# Substitutions in an 89-Residue Minibinder Against a Deinococcus Holliday Junction Resolvase

The target was a Holliday junction resolvase from Deinococcus, an enzyme that cuts four-way DNA junctions; the sequence below may be one domain of it. Structures and binding outcomes here are all computed predictions, and none has been measured.

Target sequence: MPVNGCLKGKEGEREVARALTALGHPAERGQQHAGGQDSPDVKCPSLNRFHLEVKFTKTCQLFSTKRLAEWDAQAKRDAGPQQVPVVVHRWNGQTTWWCRVLRPGREPVLLSLESFVREADQWGRA

Starting binder sequence: MKKEKFKLTLEKIAEAFNVEAWLLYNKKGKSVFLVRQLEETDDEDLNKEIVLLVEGNRIRILAAISEEEYKNRKKIIEKVIKALDKEED

Predicted starting complex, target first:
């Protein structure tokens, strides 16, 4: 019986959790969510002001306005009312994770995961 | 020690995203690049020209210019750059 999970989605969640932990923010893949196959759950208490929406794809989607609109909408739906949605994206052949920060009423900003973590206080404030 | 390692230059943008890039504007820590994929893809949305604002380690998309908009490309770019000048100072 094939697994009804996205193996690439689970792998991306583990990678992001490992990357965050290496950057000083202990993280792990969270509890399974029955309806959230494209909304991976990464638990990171020190960054809990953020909802991290992990997207691991074959090719870079950062310049697809259509794909970004879809991902932004999903991240905003899945974020809690006190959380800032962040799309966290990597593609094949690239080892860097890129964060697209979606503060309400502000233009989206893209930066590397390392830079995002360094400046997390800035992104978590209104 | 680490501050220069996080700056995004034209070369870093081109390499990281596998794009051709042209500098359109560079003032007071803001750089505007026009970028396009090096090769056309089956996904038309990825074949657009994108106007990027880069400030240190941060990127914003200012415009996406489709093939149908190419005749207005210069006006689009001028409008975005003019808006940046007003916004900053």
């Amino acid at each position: 019986m094939p697994v009804n999970g996205c193996l690439k989605g689970k792998e991306g969640e583990r990678e992001v959790a490992r990357a965050l932990t290496a950057l000083g923010h202990p993280a792990e893949r969270g509890q399974q969510h029955a309806g959230g196959q494209d909304s991976p759950d990464v638990k990171c208490p020190s960054l809990n002001r953020f909802h991290l929406e992990v997207k691991f794809t074959k090719t870079c989607q950062l310049f697809s306005t259509k794909r970004l609109a879809e991902w932004d909408a999903q991240a905003k739906r899945d974020a809690g009312p006190q959380q800032v949605p962040v799309v966290v994206h990597r593609w094949n052949g690239q080892t860097t994770w890129w964060c697209r920060v979606l503060r309400p009423g502000r233009e989206p900003v893209l930066l590397s995961l390392e830079s995002f973590v360094r400046e997390a206080d800035q992104w978590g404030r209104a | 020690m680490k501050k220069e390692k996080f700056k995004l230059t034209l070369e870093k943008i081109a390499e990281a995203f596998n794009v051709e890039a042209w500098l359109l504007y560079n003032k007071k820590g803001k750089s505007v690049f026009l970028v396009r994929q090096l090769e056309e893809t089956d996904d038309e949305d990825l074949n657009k020209e994108i106007v990027l604002l880069v400030e240190g380690n941060r990127i914003r998309i200012l415009a996406a210019i489709s093939e149908e908009e190419y005749k207005n490309r210069k006006k689009i770019i001028e409008k975005v750059i003019k808006a940046l000048d007003k916004e900053e100072d």

## The predicted site

The binder was modelled against a mixed surface. One part was greasy and aromatic, formed by target residues Leu62, Phe63, Trp91, Trp98, Val109 and Leu110. Beside it lay a polar loop around target Ser64, Thr65 and Lys66, and a helical stretch carrying target Glu114, Ser115, Arg118, Glu119, Gln122 and Trp123.

In the starting design, binder Phe17, on the first helix, sat against target Leu62, Phe63, Trp91 and Trp98. Binder Val19, Ile50 and Leu52, all on strands, met target Phe63. On the fourth strand, binder Ile59 paired backbone to backbone with target Leu110, flanked by Arg58 and Arg60. Binder Asp45 and Leu46 reached the polar loop, while Phe6 and Asn57 faced the target's helical stretch.

Each candidate below was built from the best design so far and compared with it.

## K48A and I59V

The first candidate carried two substitutions on binder strands. Lys48 made only slight contact with target Thr65, whereas Ile59 lay against target Leu110 and hydrogen-bonded to it through the backbone.

Predicted affinity was essentially unchanged, and the starting design was kept. Val59 retained both contacts with target Leu110, and Ala48 just grazed target Phe63. Valine is somewhat smaller than isoleucine but equally nonpolar, which probably explains why the swap was tolerated.

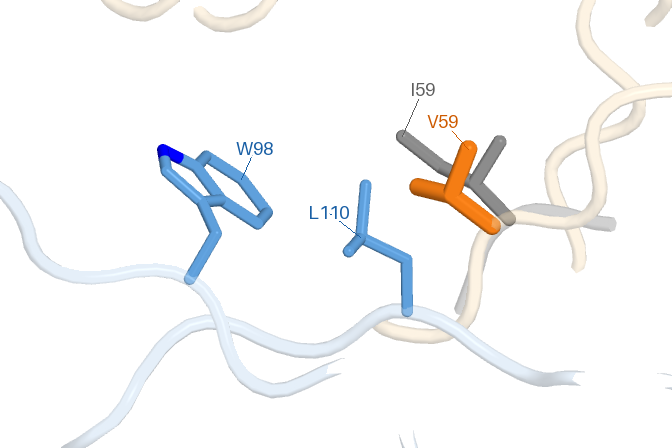
Close-up of I59V, with the old side chain in gray, the new one in orange and target residues Trp98 and Leu110 in blue. Dashes in these pictures mark polar contacts in a single prediction; the description keeps to bonds found in a majority of the models.

## D45Y and R60F

Here an acidic loop residue and a basic strand residue both became aromatic. Asp45 had hydrogen-bonded to target Ser64 and Thr65 and to the backbone of target Thr65 and Lys66; Arg60 had rested against target Val109.

Predicted affinity decreased sharply, so neither substitution was carried forward. The model no longer gave a reliable placement of the binder, leaving no new contacts to interpret. Loss of the acidic group beside target Lys66 may have contributed, but the two changes were not separated.

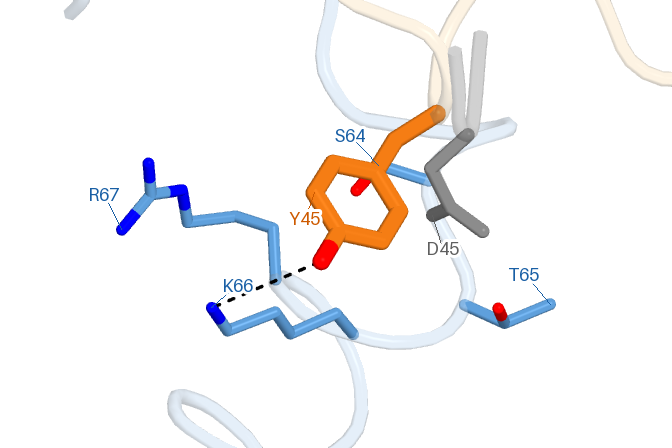
Close-up of D45Y with target residues Ser64, Thr65, Lys66 and Arg67.

## L8I and L52N

Leu8, in a binder loop, made marginal contact with target Trp98. Leu52, on the third strand, sat against target Phe63 and was replaced by a polar residue of similar size.

A large drop in predicted affinity followed, and the best design so far stood. The binding arrangement could not be predicted with confidence. L8I was a mild change at the edge of the site, so the polar amide next to target Phe63 is the likelier problem, though this pairing cannot prove it.

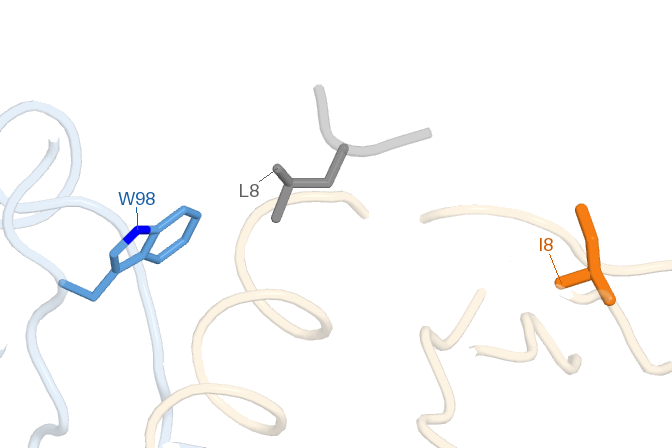
Close-up of L8I, laid onto the earlier design's pose, with target residue Trp98.

## L52P and I59W

Two strand positions changed together: Leu52, which touched target Phe63, and Ile59, which touched target Leu110 and shared backbone hydrogen bonding with it.

Predicted affinity again decreased by a wide margin, and the candidate was set aside. No trustworthy pose emerged. Proline cannot supply a backbone hydrogen bond donor and often disrupts strands, while tryptophan is much bulkier than isoleucine; either could have been responsible.

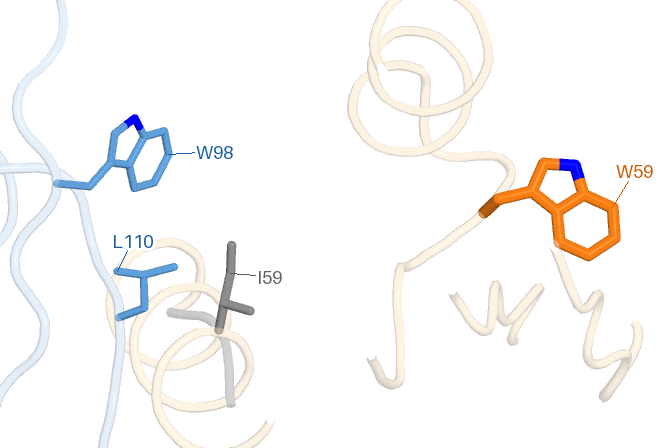
Close-up of I59W, laid onto the earlier design's pose, with target residues Trp98 and Leu110.

## D45E and R58H

This candidate lengthened the acidic side chain at binder position 45 and replaced Arg58. That arginine formed a salt bridge with target Glu119, hydrogen-bonded to target Gln122, and lay against target Val109 and Trp123.

Predicted affinity held level, and the earlier design was retained. Glu45 lost the hydrogen bonds of Asp45 but stayed against target Ser64 and Lys66. His58 kept a hydrogen bond to target Glu119 and touched target Val109, Leu111 and Trp123. Histidine, being both aromatic and polar, could plausibly serve both sides of this mixed patch.

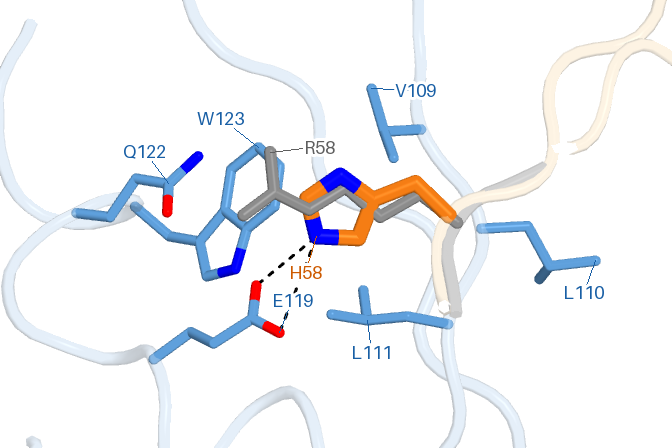
Close-up of R58H with target residues Val109, Leu110, Leu111, Glu119, Gln122 and Trp123.

## K2E and I59D

Lys2, near the start of the binder, had no lasting contact with the target. Ile59 was the strand residue lying against target Leu110, and here it gained a negative charge.

Predicted affinity fell steeply, and the best design so far was unchanged. The complex was not modelled confidently. With Lys2 remote from the target, the more likely cause was the charged group placed against nonpolar target Leu110, although K2E was never tested alone.

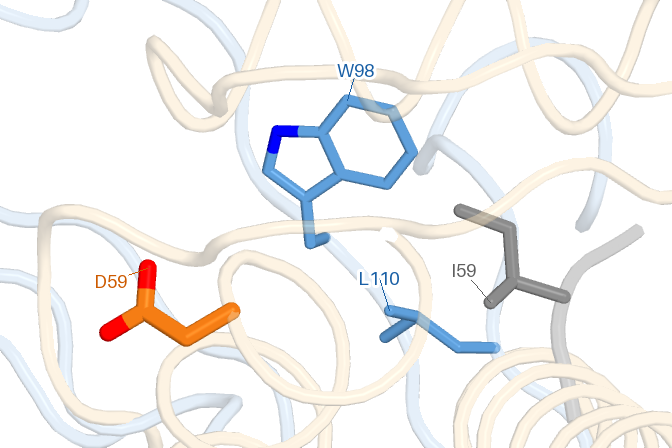
Close-up of I59D, laid onto the earlier design's pose, with target residues Trp98 and Leu110.

## K2D and L52E

Lys2 changed again, this time to aspartate, alongside a glutamate at position 52, where leucine had covered target Phe63.

The result was another large decrease in predicted affinity, and neither substitution was kept. The prediction offered no dependable pose. A charged side chain is poorly suited to an aromatic neighbor such as target Phe63, which makes L52E the stronger suspect without isolating it.

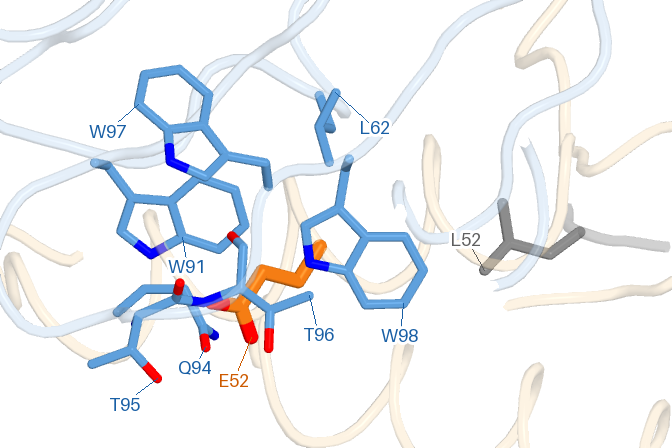
Close-up of L52E, laid onto the earlier design's pose, with target residues Leu62, Trp91, Gln94, Thr95, Thr96, Trp97 and Trp98.

## F17M and N57Y

Phe17, on the binder's first helix, filled the space beside target Leu62, Phe63, Trp91 and Trp98. Asn57, in a loop, hydrogen-bonded to target Ser115 and Glu119.

Predicted affinity dropped far below that of the best design so far, which remained in place. No confident interface was available to examine. Methionine is nonpolar but lacks the aromatic ring that phenylalanine offered the target's aromatic residues, and tyrosine is much larger than asparagine. The effects of the two cannot be divided.

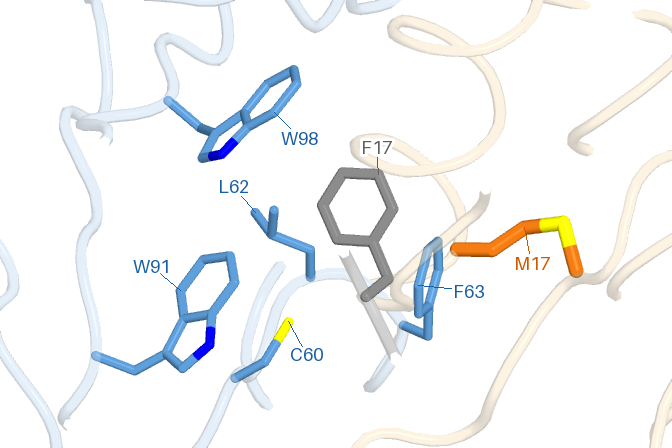
Close-up of F17M, laid onto the earlier design's pose, with target residues Cys60, Leu62, Phe63, Trp91 and Trp98.

## I50L and R60Y

Ile50, on the third strand, sat against target Phe63. Arg60, on the fourth, rested against target Val109.

Predicted affinity increased, and both substitutions were carried forward in a new best design. Leu50 still met target Phe63 and Tyr60 still met target Val109. Binder Gln37 gained contact with target Phe63 as Leu52 lost its own. Tyrosine offers an aromatic surface to nonpolar target Val109, which may have helped, but the share owed to each substitution is unknown.

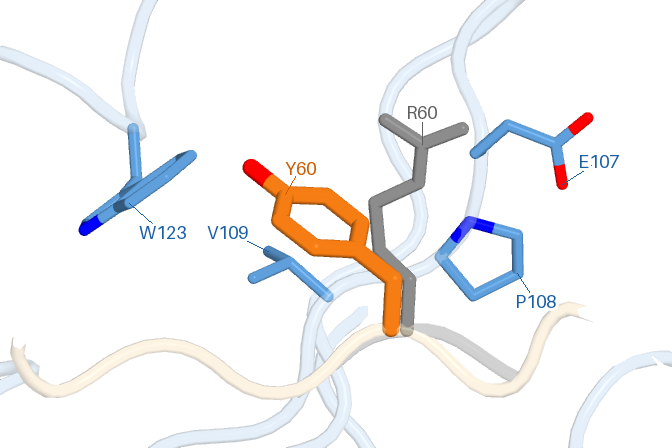
Close-up of R60Y with target residues Glu107, Pro108, Val109 and Trp123.

## R58E and I59D

Two neighboring strand residues became acidic. In the new best design, Arg58 still bridged to target Glu119 and hydrogen-bonded to target Gln122, while Ile59 now touched target Trp98 as well as Leu110.

Predicted affinity decreased severely, and the candidate was not adopted. The binder could not be placed reliably. Glu58 would put like charge near target Glu119, and Asp59 would set a charge against nonpolar surface; both are plausible causes.

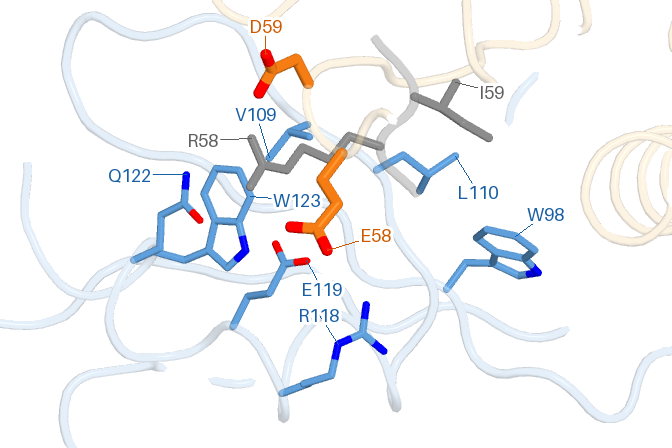
Close-up of R58E and I59D, laid onto the earlier design's pose, with target residues Trp98, Val109, Leu110, Arg118, Glu119, Gln122 and Trp123.

## L46S and I59S

Both substitutions exchanged a nonpolar side chain for a small polar one. Leu46, in a loop, had covered target Gln61, Phe63 and Ser64; Ile59 had covered target Trp98 and Leu110.

Predicted affinity decreased, though less drastically than with aspartate at position 59, and the best design so far stood. Ser59 kept its backbone pairing and contact with target Leu110 but lost target Trp98, and Ser46 only skimmed target Phe63 and Ser64. Reduced nonpolar coverage is the simplest explanation. Nearby, binder Asp45 gave up target Ser64 for a salt bridge with target Lys66.

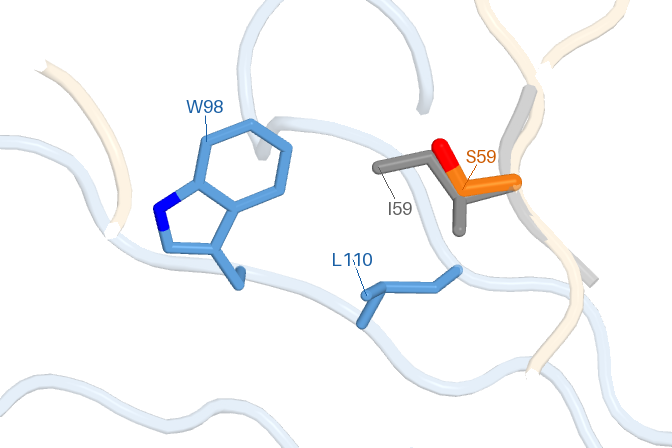
Close-up of I59S with target residues Trp98 and Leu110.

## F6L and L50F

Phe6, in a binder loop, lay against target Arg118. Leu50 faced target Phe63, so this candidate removed one aromatic ring and added another.

Predicted affinity decreased, and neither substitution was retained. Leu6 made no lasting contact with the target. Phe50 still touched target Phe63, but binder Val19 lost that residue and Asp45 lost some of its hydrogen bonds. The larger ring at position 50 may have crowded its surroundings, though the loss at position 6 could matter equally.

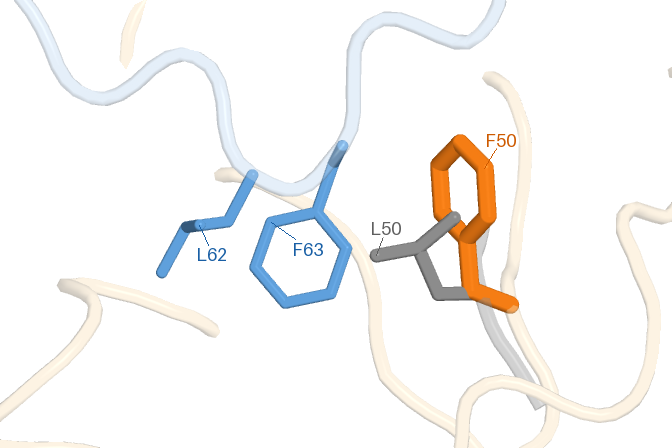
Close-up of L50F with target residues Leu62 and Phe63.

## D45M and L46E

These adjacent loop substitutions effectively swapped character: the acidic residue became nonpolar and the nonpolar one acidic. Asp45 had hydrogen-bonded around target Ser64, Thr65 and Lys66, and Leu46 had covered target Gln61, Phe63 and Ser64.

Predicted affinity stayed about the same, so the existing best was kept. Met45 took up contacts with target Gln61, Phe63 and Ser64, while Glu46 hydrogen-bonded to target Ser64 and to the backbone of target Thr65 and Lys66. The two roles appear to have traded places, which would fit the even outcome.

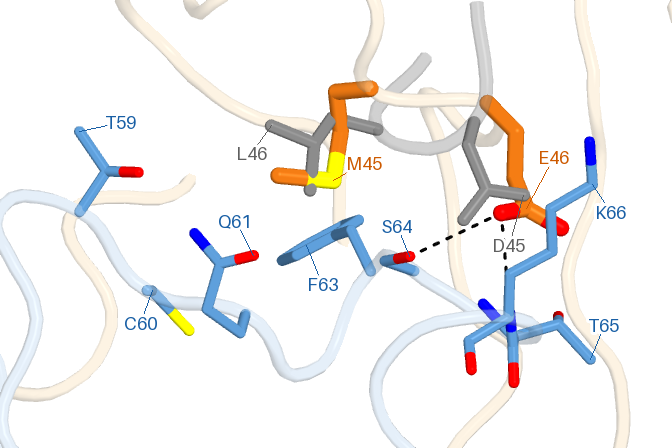
Close-up of D45M and L46E with target residues Thr59, Cys60, Gln61, Phe63, Ser64, Thr65 and Lys66.

## I59Y and I61M

Two fourth-strand residues changed. Ile59 touched target Trp98 and Leu110, and Ile61 made only light contact with target Leu62, Leu68 and Arg100.

Predicted affinity decreased greatly, and the best design so far was left as it was. Yet Tyr59 kept every listed contact of Ile59, including the backbone pairing, and Met61 gained target Leu62 and Leu110. The contacts therefore do not explain the size of the loss.

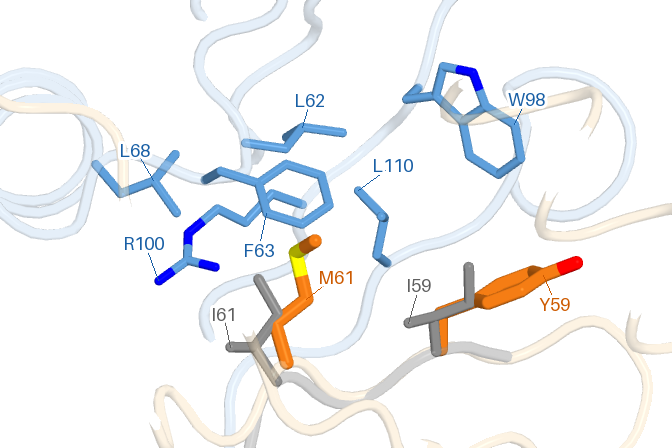
Close-up of I59Y and I61M with target residues Leu62, Phe63, Leu68, Trp98, Arg100 and Leu110.

## L46F and N57D

Leu46 was replaced by a larger nonpolar residue, and Asn57, which hydrogen-bonded to target Ser115 and Glu119, by an acidic one.

Predicted affinity was little changed, and neither substitution was adopted. Phe46 covered the same target residues as Leu46. Asp57 held its hydrogen bond to target Ser115 but lost the one to target Glu119, where two negative charges now lay close together. That repulsion was perhaps offset by the new salt bridge between binder Asp45 and target Lys66.

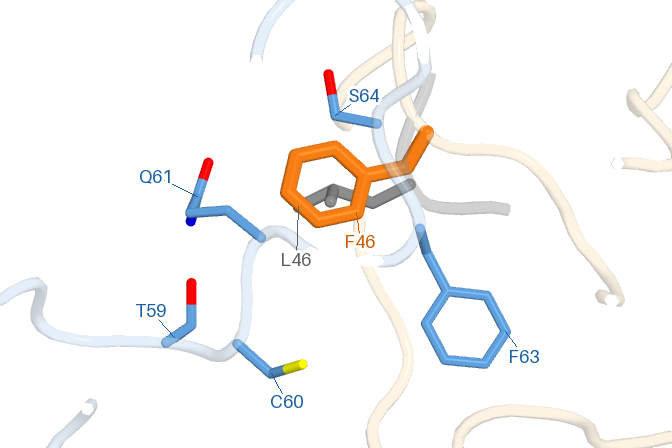
Close-up of L46F with target residues Thr59, Cys60, Gln61, Phe63 and Ser64.

## L50Y and N57T

Leu50 met target Phe63 on the nonpolar side of the site. Asn57 worked at the polar side, against target Ser115 and Glu119.

Predicted affinity decreased by a large amount, and the candidate was dropped. Tyr50 remained against target Phe63 and added a hydrogen bond to its backbone; Thr57 kept its hydrogen bond to target Glu119 but lost the one to target Ser115. That single lost bond seems too little to account for the drop, which the contacts leave largely unexplained.

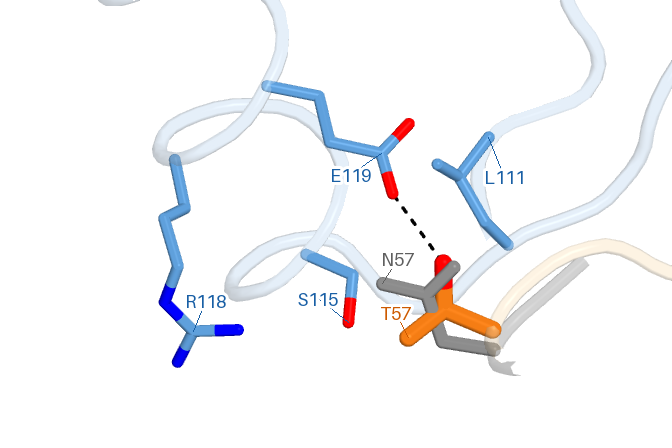
Close-up of N57T with target residues Leu111, Ser115, Arg118 and Glu119.

## Q37R and L46V

Gln37, on the second strand, touched target Phe63. Leu46, in the loop, spread over target Gln61, Phe63 and Ser64.

Predicted affinity increased, and both substitutions entered a new best design. Arg37 and Val46 each kept contact with target Phe63. Asp45 exchanged its hydrogen bonds to target Ser64 and Lys66 for a salt bridge with target Lys66, and binder Asn47 gained hydrogen bonds with target Phe63. This added polar pairing may underlie the gain, but neither substitution can be credited alone.

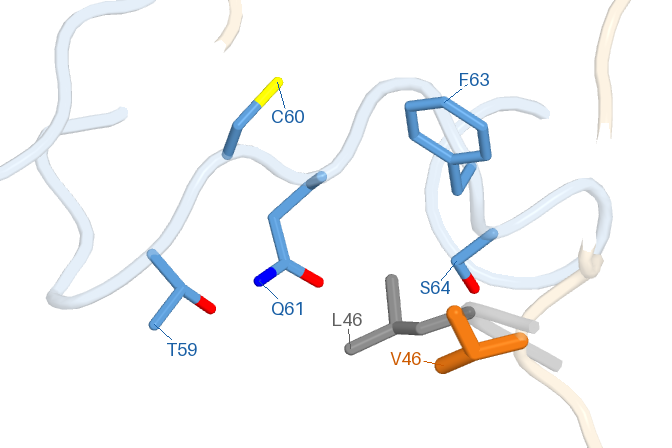
Close-up of L46V with target residues Thr59, Cys60, Gln61, Phe63 and Ser64.

## F6Y and V46I

Phe6 lay against target Glu114 and Arg118 in the updated design, and Val46 against target Phe63. Both substitutions were conservative in shape.

Predicted affinity showed no clear change, and the best design so far was kept. Tyr6 preserved both contacts and added a hydrogen bond to target Glu114, while Ile46 moved from target Phe63 to Ser64. Binder Leu50 also lost target Leu62, so the gain at one end may have been balanced by losses at the other.

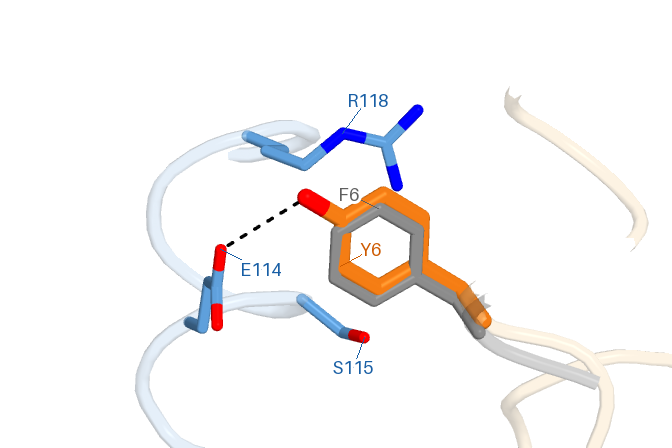
Close-up of F6Y with target residues Glu114, Ser115 and Arg118.

## The best design overall

The best design combined I50L, R60Y, Q37R and L46V, and its predicted affinity was higher than that of the starting design. Its modelled interface was confident.

Final binder sequence: MKKEKFKLTLEKIAEAFNVEAWLLYNKKGKSVFLVRRLEETDDEDVNKELVLLVEGNRIYILAAISEEEYKNRKKIIEKVIKALDKEED

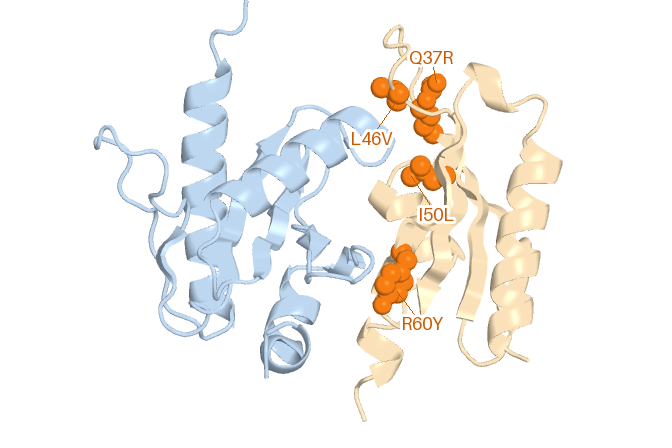
The whole final complex, with the target in pale blue, the binder in pale orange and the side chains that differ from the start as orange spheres.

## What this target wants from a binder

The predictions favor a nonpolar center with polar contacts around it. At binder position 59, against target Leu110, isoleucine or valine is preferred. Serine came with a loss, and aspartate, tryptophan and tyrosine with large ones, always beside another substitution. Position 52 suits leucine: asparagine, proline and glutamate all accompanied sharp declines. At position 50, leucine is favored over phenylalanine or tyrosine, and phenylalanine at 17 is best left alone, although its one replacement was tested in a pair.

Around this center, the binder should match the target's charges. Arginine at position 58 suits target Glu119, histidine appears tolerable, and glutamate is a poor prospect. Asparagine at 57 is a sound choice for target Ser115 and Glu119; aspartate was tolerated. An acidic residue at 45 or 46 can serve the loop around target Lys66, and position 46 otherwise accepts several nonpolar side chains, with valine in the best design. An aromatic residue at position 6 fits target Glu114 and Arg118, and tyrosine at 60 fits target Val109.

The main things to avoid are charge against target Leu110 or Phe63, acidic groups facing target Glu119, and oversized side chains on the central strands. Since every candidate carried two substitutions, these remain predicted preferences, best checked one substitution at a time.